Mutating a minibinder against a CheY-like receiver domain, step by step

The target is a CheY-like receiver (REC) domain from Cyclonatronum, and the binder is an 84-residue minibinder.

Target sequence: MRFEVLVIDDDQITLMLHKTLVSRAGLHNDAKKFLNGKLALDHIIENDADDIAYLALLDINMPVMDGWGFMDGYLAANLKSKLYVVMITSSVDNPDRERAESYPMVIDYFTKPVVKEQVAKLSEHEAIKPLLSA

Starting binder, the first incumbent: QREQLSEEERQREIRETIRILIAAMRQEEGGISDEELDRILELDDEEKVRIYRNLSEEEQRAILRYLSQNPDFMREFMEMLREN

A model of the two together, with the target as the first chain:
């Protein structure tokens, strides 16, 4: 099973930090950066296969295609790949948290700023851990 | 998440994140390898704060904008600046 980590945010500094946190936390050495949900979704569709899994660190509020649109687009495409999502936001808004939890691919919800220890704990998640021992 | 961490442990996690952000900004500016990132992270806080102070105003503001999303992060960063 091939494994990719995607960091998806419209802010370049946030993308840089999150990619570095993913590496420093030992989760993945080469996370891919995307400035909006559309670019990330296109990447997943273009590379779709039944032997790849994705973990997306996904910002909610983005231009072009927001985090909700990204997940809706993935579901609508009926893809062969597996997708796991951590939603990331500036807001502690409970309606957004409840909405995120209704998506089957969402495994966690972080608020910015994100700390390395939150990212490191993803290595222990039952869906992610098998992907790291390939 | 806060309910599972002591205040002291959370402060350490916040400061580590700030250190990583400073080092990553320096790495991006200079095209520095992952080996150099490791070297920067081993520097003491006086040296890391000096790196921050030598960043461009635009880079400094970007760090402040990201950290300002949580007042605990801004408070720890201002204390790091004051101490160094």
């Amino acid at each position: 099973m091939r494994f990719e980590v995607l960091v998806i945010d419209d802010d370049q500094i946030t993308l840089m930090l999150h990619k570095t946190l993913v590496s420093r936390a030992g989760l993945h050495n080469d996370a891919k950066k995307f400035l909006n949900g559309k670019l990330a979704l296109d990447h997943i569709i273009e590379n779709d296969a039944d032997d790849i899994a994705y973990l997306a660190l996904l910002d909610i509020n983005m231009p072009v295609m927001d985090g909700w649109g990204f997940m809706d687009g993935y579901l609508a495409a009926n893809l062969k790949s597996k997708l796991y999502v951590v939603m990331i936001t500036s807001s502690v808004d409970n309606p957004d948290r409840e909405r995120a939890e209704s998506y089957p691919m969402v495994i966690d919800y972080f608020t910015k700023p994100v700390v390395k220890e939150q990212v490191a704990k993803l290595s222990e998640h039952e869906a992610i851990k098998p992907l790291l021992s390939a | 998440q806060r309910e599972q961490l002591s205040e002291e442990e959370r402060q350490r996690e916040i400061r580590e994140t700030i250190r990583i952000l400073i080092a990553a900004m320096r790495q991006e500016e200079g095209g520095i390898s992952d080996e150099e990132l490791d070297r920067i992270l081993e520097l003491d806080d006086e040296e890391k704060v000096r790196i921050y102070r030598n960043l461009s105003e635009e880079e400094q503001r970007a760090i402040l904008r990201y950290l300002s999303q949580n007042p605990d992060f801004m408070r720890e960063f201002m204390e790091m600046l004051r101490e160094n």

The structures and the effects of mutations described here were all worked out by computer from the modelled interface; none was measured in an experiment.

Step 1. Problem: Glu16 sits on helix 1 of the binder. What happens if this acidic side chain becomes a large aromatic one, Glu16→Trp? Solution: Predicted binding is much weaker, so the incumbent keeps Glu16. In the incumbent, Glu16 forms a salt bridge with the target's Lys116 and lies against it, although the target's Glu117, of like charge, is also near. With Trp16 the model no longer settles on a placement that can be trusted, so its new contacts cannot be read. A likely reason for the loss is that Trp has no negative charge to pair with Lys116.

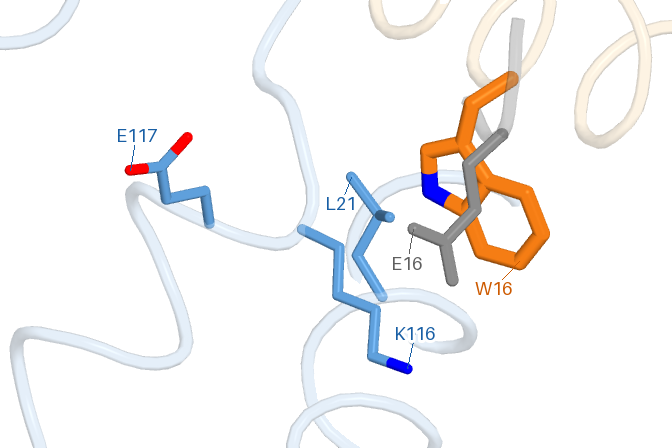
Close-up of Glu16→Trp with the target's Leu21, Lys116 and Glu117; the old side chain is gray, the new one orange and the target's residues blue. These views use one predicted model apiece and draw its polar contacts as dashes; some don't hold up in repeat predictions, and the text doesn't count them.

Step 2. Problem: Two mutations come together, Leu41→Tyr on helix 2 and Ala62→Arg on helix 4. Does more bulk at both places help? Solution: No, the modelled interaction gets weaker, and neither mutation is kept. Tyr41 still rests on the target's Arg24, as Leu41 did. Ala62 had sat snugly against the target's Ile13, whereas Arg62 makes only marginal contact with Asp11, Gln12 and Ile13. Elsewhere, the binder's Arg65 loses its salt bridge with Asp11 and Met25 loses Met16, while the side chains of Glu13 and Thr17 gain hydrogen bonds to the target's backbone. Perhaps a long, charged side chain suits the spot beside Ile13 poorly, but the pair was tested only as a pair.

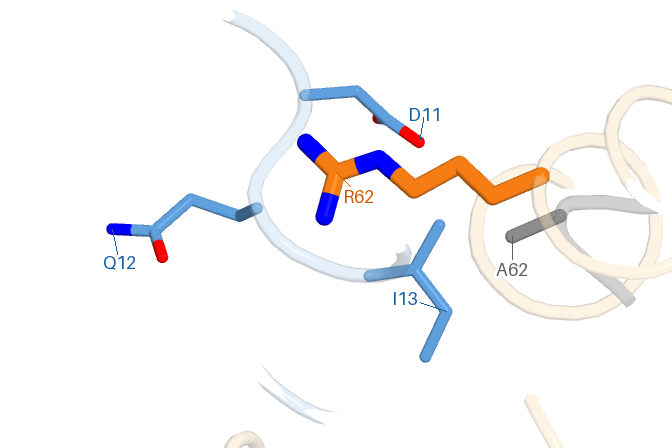
Close-up of Ala62→Arg with the target's Asp11, Gln12 and Ile13.

Step 3. Problem: Glu16→Asp keeps the charge on helix 1 but shortens the side chain, and Phe73→Leu on helix 5 swaps an aromatic ring for a smaller greasy group. Can the interface absorb both? Solution: The pair is predicted to bind far more weakly, and the incumbent stands. Before the change, Glu16 pairs with the target's Lys116, and Phe73 covers the target's Pro113 and Val115. Afterwards the predicted placement is too uncertain to say what Asp16 or Leu73 touches. Shorter reach at 16 and lost ring surface at 73 are both plausible causes, and this step cannot separate them.

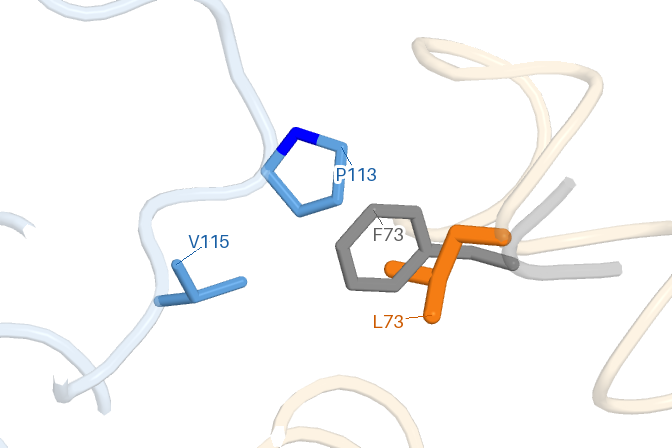
Close-up of Phe73→Leu with the target's Pro113 and Val115.

Step 4. Problem: The binder's first residue lies in a flexible loop. What does Gln1→Ser do there? Solution: Predicted binding is stronger, and Ser1 joins the incumbent. The contacts do not explain why. Gln1 only grazes the target's Phe110 and Gln118, and Ser1 has no lasting contact with the target at all. One may suspect that little was lost in giving up so loose a contact, but that does not account for a gain.

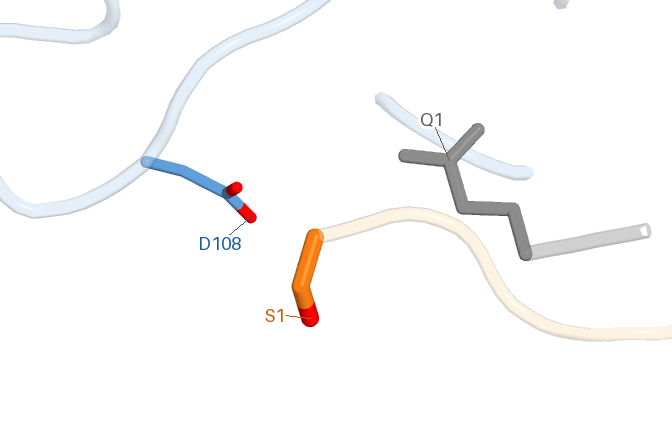
Close-up of Gln1→Ser, with the old binder laid onto the new pose, and the target's Asp108.

Step 5. Problem: Tyr66 and Gln69 are neighbours on helix 4. What follows from Tyr66→Arg/Gln69→Thr, which puts a charge in place of a ring and a short side chain in place of a longer one? Solution: The modelled interaction gets much weaker, and both mutations are dropped. Tyr66 had touched the target's Thr14, Leu17, Lys112 and Pro113, with hydrogen bonds to His18 and to the backbone of Val114. Gln69 had hydrogen-bonded to Ser90 and lain along Lys112. Neither replacement holds a steady contact, and the whole binder shifts, costing Asp38 its salt bridge with the target's Arg24 and Ala62 its contact with Ile13. Losing the aromatic ring from a largely greasy patch may be part of the cause, though the two mutations are not separated.

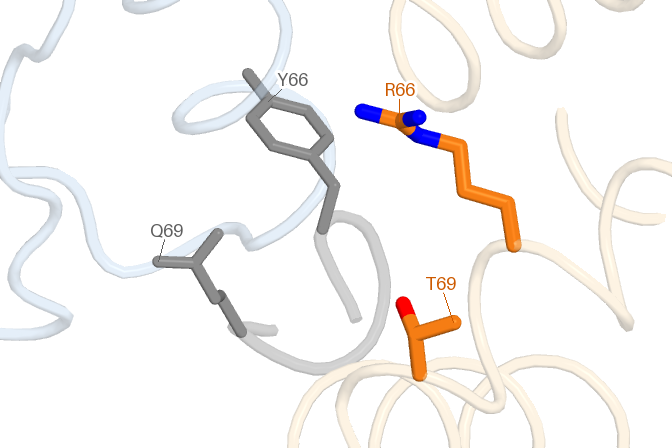
Close-up of Tyr66→Arg and Gln69→Thr, with the old binder laid onto the new pose; no target residue is close enough to be drawn.

Step 6. Problem: Leu41→Tyr returns, now joined by Phe73→Tyr, which keeps the ring on helix 5 and adds a hydroxyl. Is that small polar addition tolerated? Solution: This double mutant is predicted to bind far more weakly, so Leu41 and Phe73 stay. They had touched Arg24 and the Pro113/Val115 pair of the target, respectively. No reliable placement comes out for the mutant, so the new contacts are unknown. A polar hydroxyl may fit badly beside Pro113 and Val115, but Leu41→Tyr could share the blame.

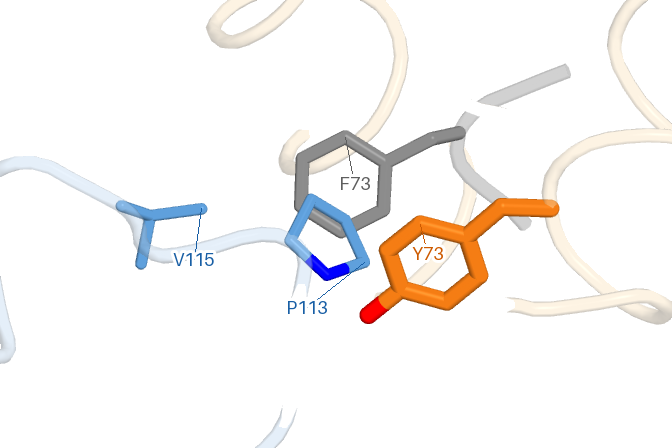
Close-up of Phe73→Tyr with the target's Pro113 and Val115.

Step 7. Problem: If a ring is useful at position 73, is a bigger one better? Phe73→Trp is made alone. Solution: It is not; predicted binding drops by a large margin and Phe73 remains. The contact of Phe73 with the target's Pro113 and Val115 is replaced by a pose too doubtful to interpret. Since Trp is also aromatic, its extra size is the likelier problem.

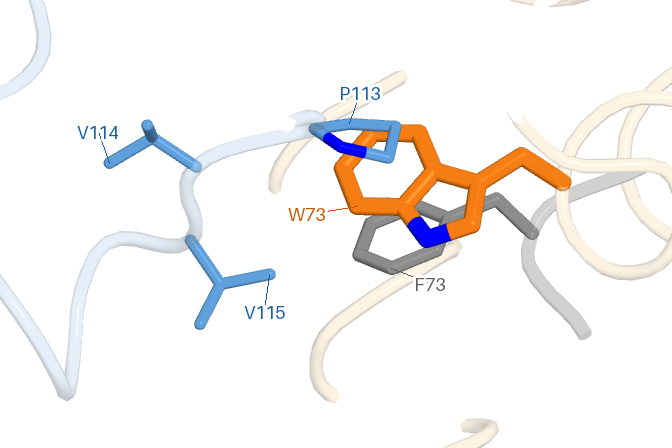
Close-up of Phe73→Trp with the target's Pro113, Val114 and Val115.

Step 8. Problem: Back at the loop that starts the chain, does Ser1→Asn, one small polar residue for another, matter? Solution: It does, for predicted binding is weaker, and Ser1 is retained. Neither Ser1 nor Asn1 has a steady contact with the target, so the contacts give no reason for the loss.

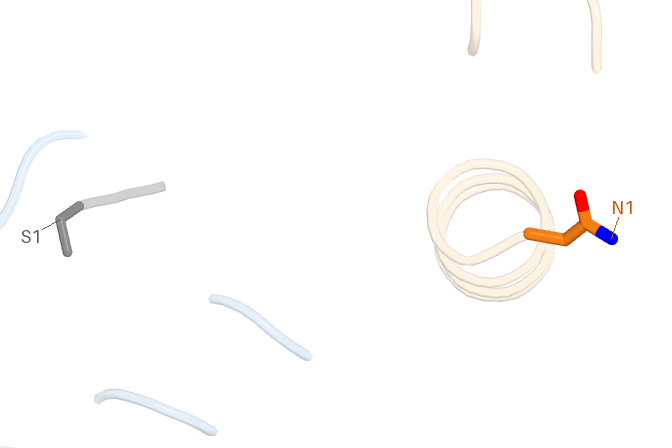
Close-up of Ser1→Asn, with the old binder laid onto the new pose; no target residue is close enough to be drawn.

Step 9. Problem: Phe73→Met offers a flexible, greasy side chain without a ring. Will it do the same job? Solution: The modelled interaction gets far weaker, and the incumbent is unchanged. Here the contacts can be read: Met73 still touches the target's Pro113 but loses Val115. Ile20, on helix 1, also trades its contact with the target's Arg24 for one with Leu17. Greasiness alone seems insufficient at this position, and the flat ring of Phe probably covers the two target residues better.

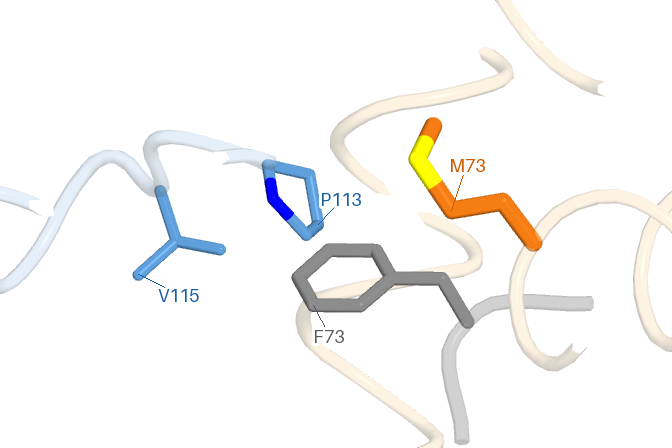
Close-up of Phe73→Met with the target's Pro113 and Val115.

Step 10. Problem: Ile20→Leu on helix 1 merely moves a branch in a side chain of the same size, while Phe73→Tyr is tried again beside it. What does the pair do? Solution: It is predicted to bind much more weakly, and neither mutation is carried forward. Ile20 had nestled among the target's Thr20, Leu21, Arg24 and Lys116, and Phe73 against Pro113 and Val115. The mutant's pose is not dependable enough to show what replaced these contacts. The added hydroxyl at 73 is again a possible cause, but the effect of Ile20→Leu remains unknown.

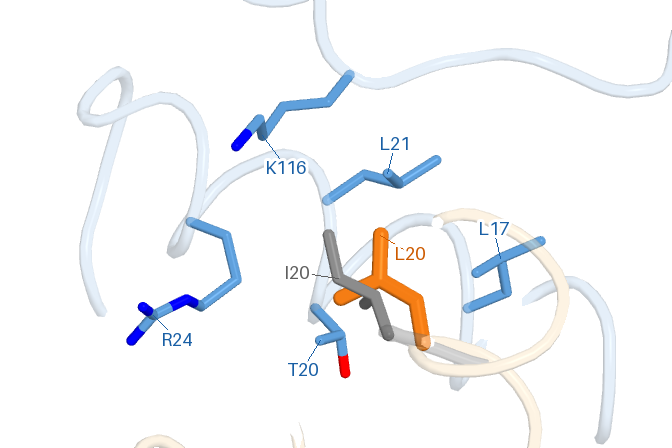
Close-up of Ile20→Leu with the target's Leu17, Thr20, Leu21, Arg24 and Lys116.

Step 11. Problem: Glu13 on helix 1 lies near an acidic target residue, Glu117. Does reversing its charge with Glu13→Lys help, when Asp38→Thr on helix 2 is made as well? Solution: Far from helping, the pair leaves predicted binding much weaker, and both acidic residues stay. Glu13 had rested against Glu117 despite the like charges, and Asp38 had formed a salt bridge with the target's Arg24. The new pose cannot be relied on. Thr38 cannot form that salt bridge, which may explain part of the loss; what Lys13 contributes is not isolated.

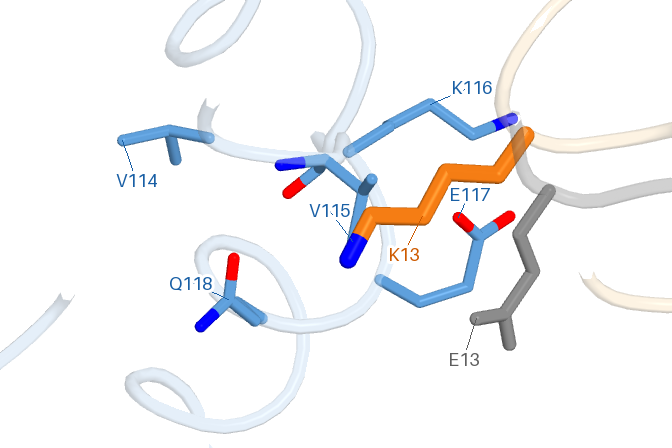
Close-up of Glu13→Lys, with the variant laid onto the earlier design's pose, and the target's Val114, Val115, Lys116, Glu117 and Gln118.

Step 12. Problem: Asn70 sits in the loop after helix 4. Would Asn70→Tyr, with its large ring, gain more surface? Solution: The prediction says otherwise: the modelled interaction becomes much weaker, and Asn70 is kept. Asn70 sits against the target's Pro113, and after the mutation no convincing placement is found. Tyr may simply be too bulky for the room available here.

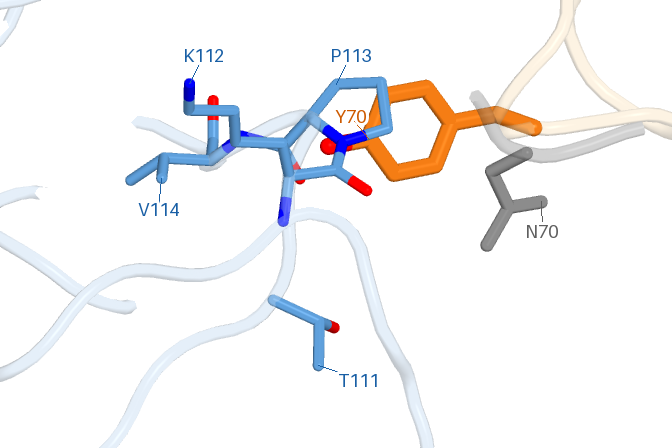
Close-up of Asn70→Tyr, with the variant laid onto the earlier design's pose, and the target's Thr111, Lys112, Pro113 and Val114.

Step 13. Problem: Leu37→Phe on helix 2 and Gln69→Leu on helix 4 both add greasy character. Is that worth giving up the polar group of Gln69? Solution: Yes, taken together: the double mutant is predicted to bind more tightly and becomes the incumbent. Leu37 had only brushed the target's Thr20 and Arg24, while Phe37 sits firmly against both. Leu69 gives up the hydrogen bond to Ser90, yet lies against Ser90, Lys112 and Pro113. Leu41 loses its contact with Arg24. The larger greasy surface probably outweighs the lost hydrogen bond, though the share of each mutation is unknown.

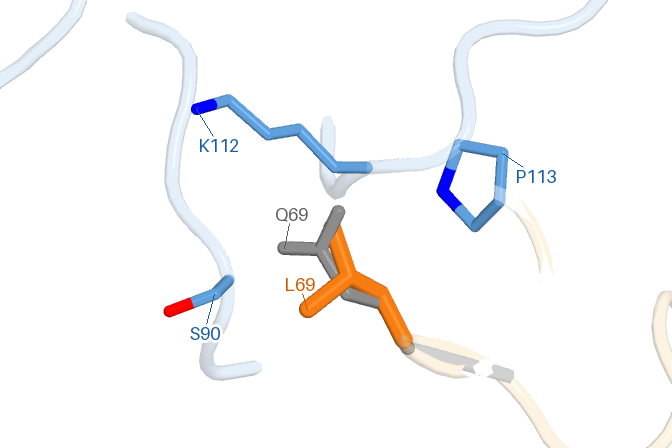
Close-up of Gln69→Leu with the target's Ser90, Lys112 and Pro113.

Step 14. Problem: Ser1→Asn is combined with Phe37→Leu, which undoes one of the mutations just adopted. Does the binder miss the ring? Solution: Predicted binding is weaker, and both Ser1 and Phe37 stay. Leu37 keeps only a faint contact with the target's Thr20 and loses Arg24, although Leu41 touches Arg24 again. The smaller side chain may well cost something, but Ser1→Asn was already unfavourable alone, so the result does not prove the value of Phe37.

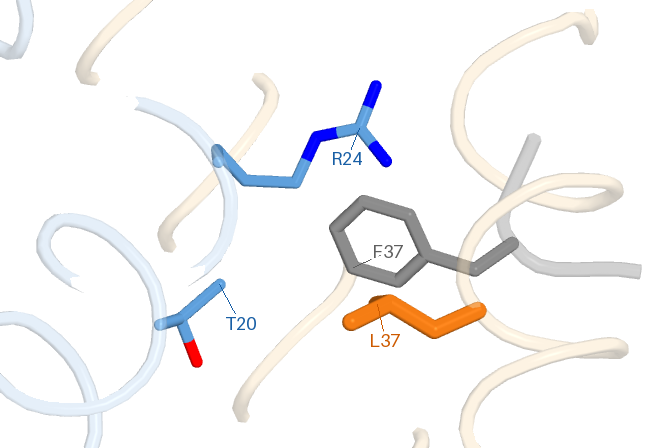
Close-up of Phe37→Leu with the target's Thr20 and Arg24.

Step 15. Problem: Arg2→Phe in the first loop and Thr17→Val on helix 1 replace a charged and a polar side chain with greasy ones. Does this side of the interface welcome them? Solution: It appears to, since the modelled interaction gets stronger and both mutations enter the incumbent. Arg2 had no steady contact; Phe2 now covers the target's Val115, and its backbone hydrogen-bonds to Glu117. Thr17 gives up a side-chain hydrogen bond to the backbone of Lys116, while Val17 settles against Leu17 and Val115. Tyr66 also loses its hydrogen bond to the backbone of Val114. Greasy contact around Val115 is the likely source of the gain, shared in unknown proportion.

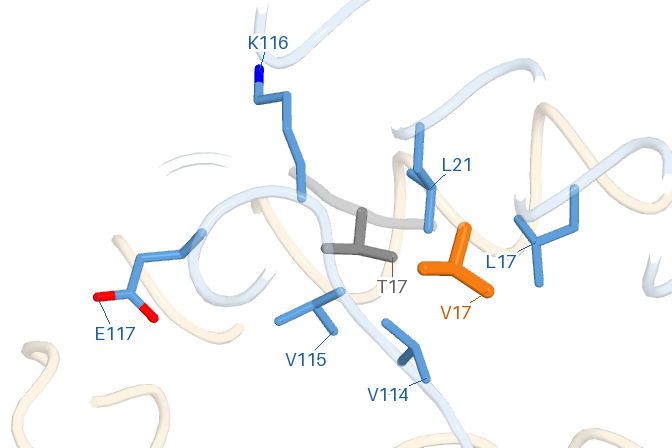
Close-up of Thr17→Val with the target's Leu17, Leu21, Val114, Val115, Lys116 and Glu117.

Step 16. Problem: Glu28→Asp trims an acidic side chain on helix 1, and Tyr66→Glu puts a negative charge where helix 4 carries a ring. Can the improved surroundings make up for that? Solution: They cannot; the pair is predicted to bind far more weakly, and the incumbent holds. Asp28 loses the contact Glu28 had with the target's Gln12. Tyr66 had touched Leu17 and Pro113, whereas Glu66 ends up near Asp11, which has the same charge. Phe2 loses its backbone hydrogen bond to Glu117, and Leu69 its contact with Pro113. Repulsion from Asp11 and the missing ring could both contribute, with Glu28→Asp a further unknown.

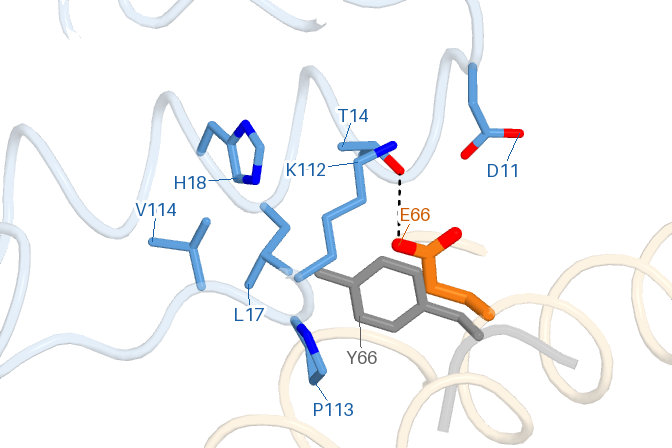
Close-up of Tyr66→Glu with the target's Asp11, Thr14, Leu17, His18, Lys112, Pro113 and Val114.

The best design is therefore the incumbent from Step 15, which carries Gln1→Ser, Arg2→Phe, Thr17→Val, Leu37→Phe and Gln69→Leu. It is predicted to bind much more tightly than the starting binder, with a confidently modelled interface.

Final binder: SFEQLSEEERQREIREVIRILIAAMRQEEGGISDEEFDRILELDDEEKVRIYRNLSEEEQRAILRYLSLNPDFMREFMEMLREN

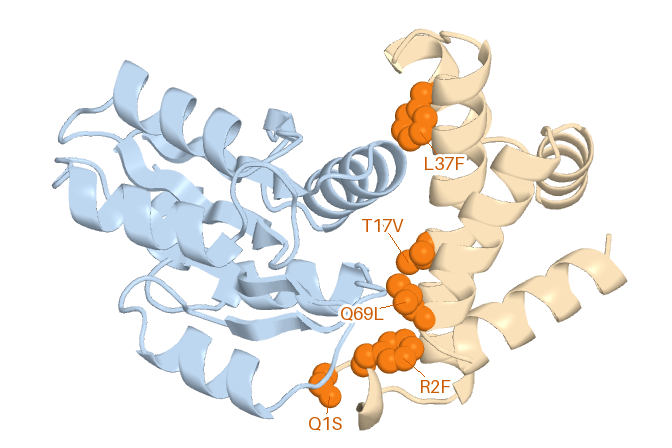
The whole final complex, with the target in pale blue, the binder in pale orange and the side chains that differ from the start as orange spheres.

What does this target want from a binder? The predictions favor a greasy surface facing the target's Pro113 and Val115, flanked by a few well-placed charges. Position 73 gives the clearest lesson: keep Phe, since Trp and Met each fail alone, and Leu and Tyr fail in company. Position 66 seems to want its aromatic Tyr, as both charged replacements coincide with large losses, though never alone. Leu at 69, Phe at 37, Phe at 2 and Val at 17 are all favored, but only as members of successful pairs.

At position 16, an acidic side chain that can reach Lys116 is favored; Trp fails alone, and the shorter Asp fails alongside another mutation. Keeping Glu13 and Asp38 acidic is the safer choice, though their roles were not separated. Position 70 should stay small, because Tyr there is predicted to be costly. Ser is preferred at position 1 for reasons the contacts do not show. Above all, the predictions advise against placing charge in the greasy patch, or extra bulk where the fit is already close.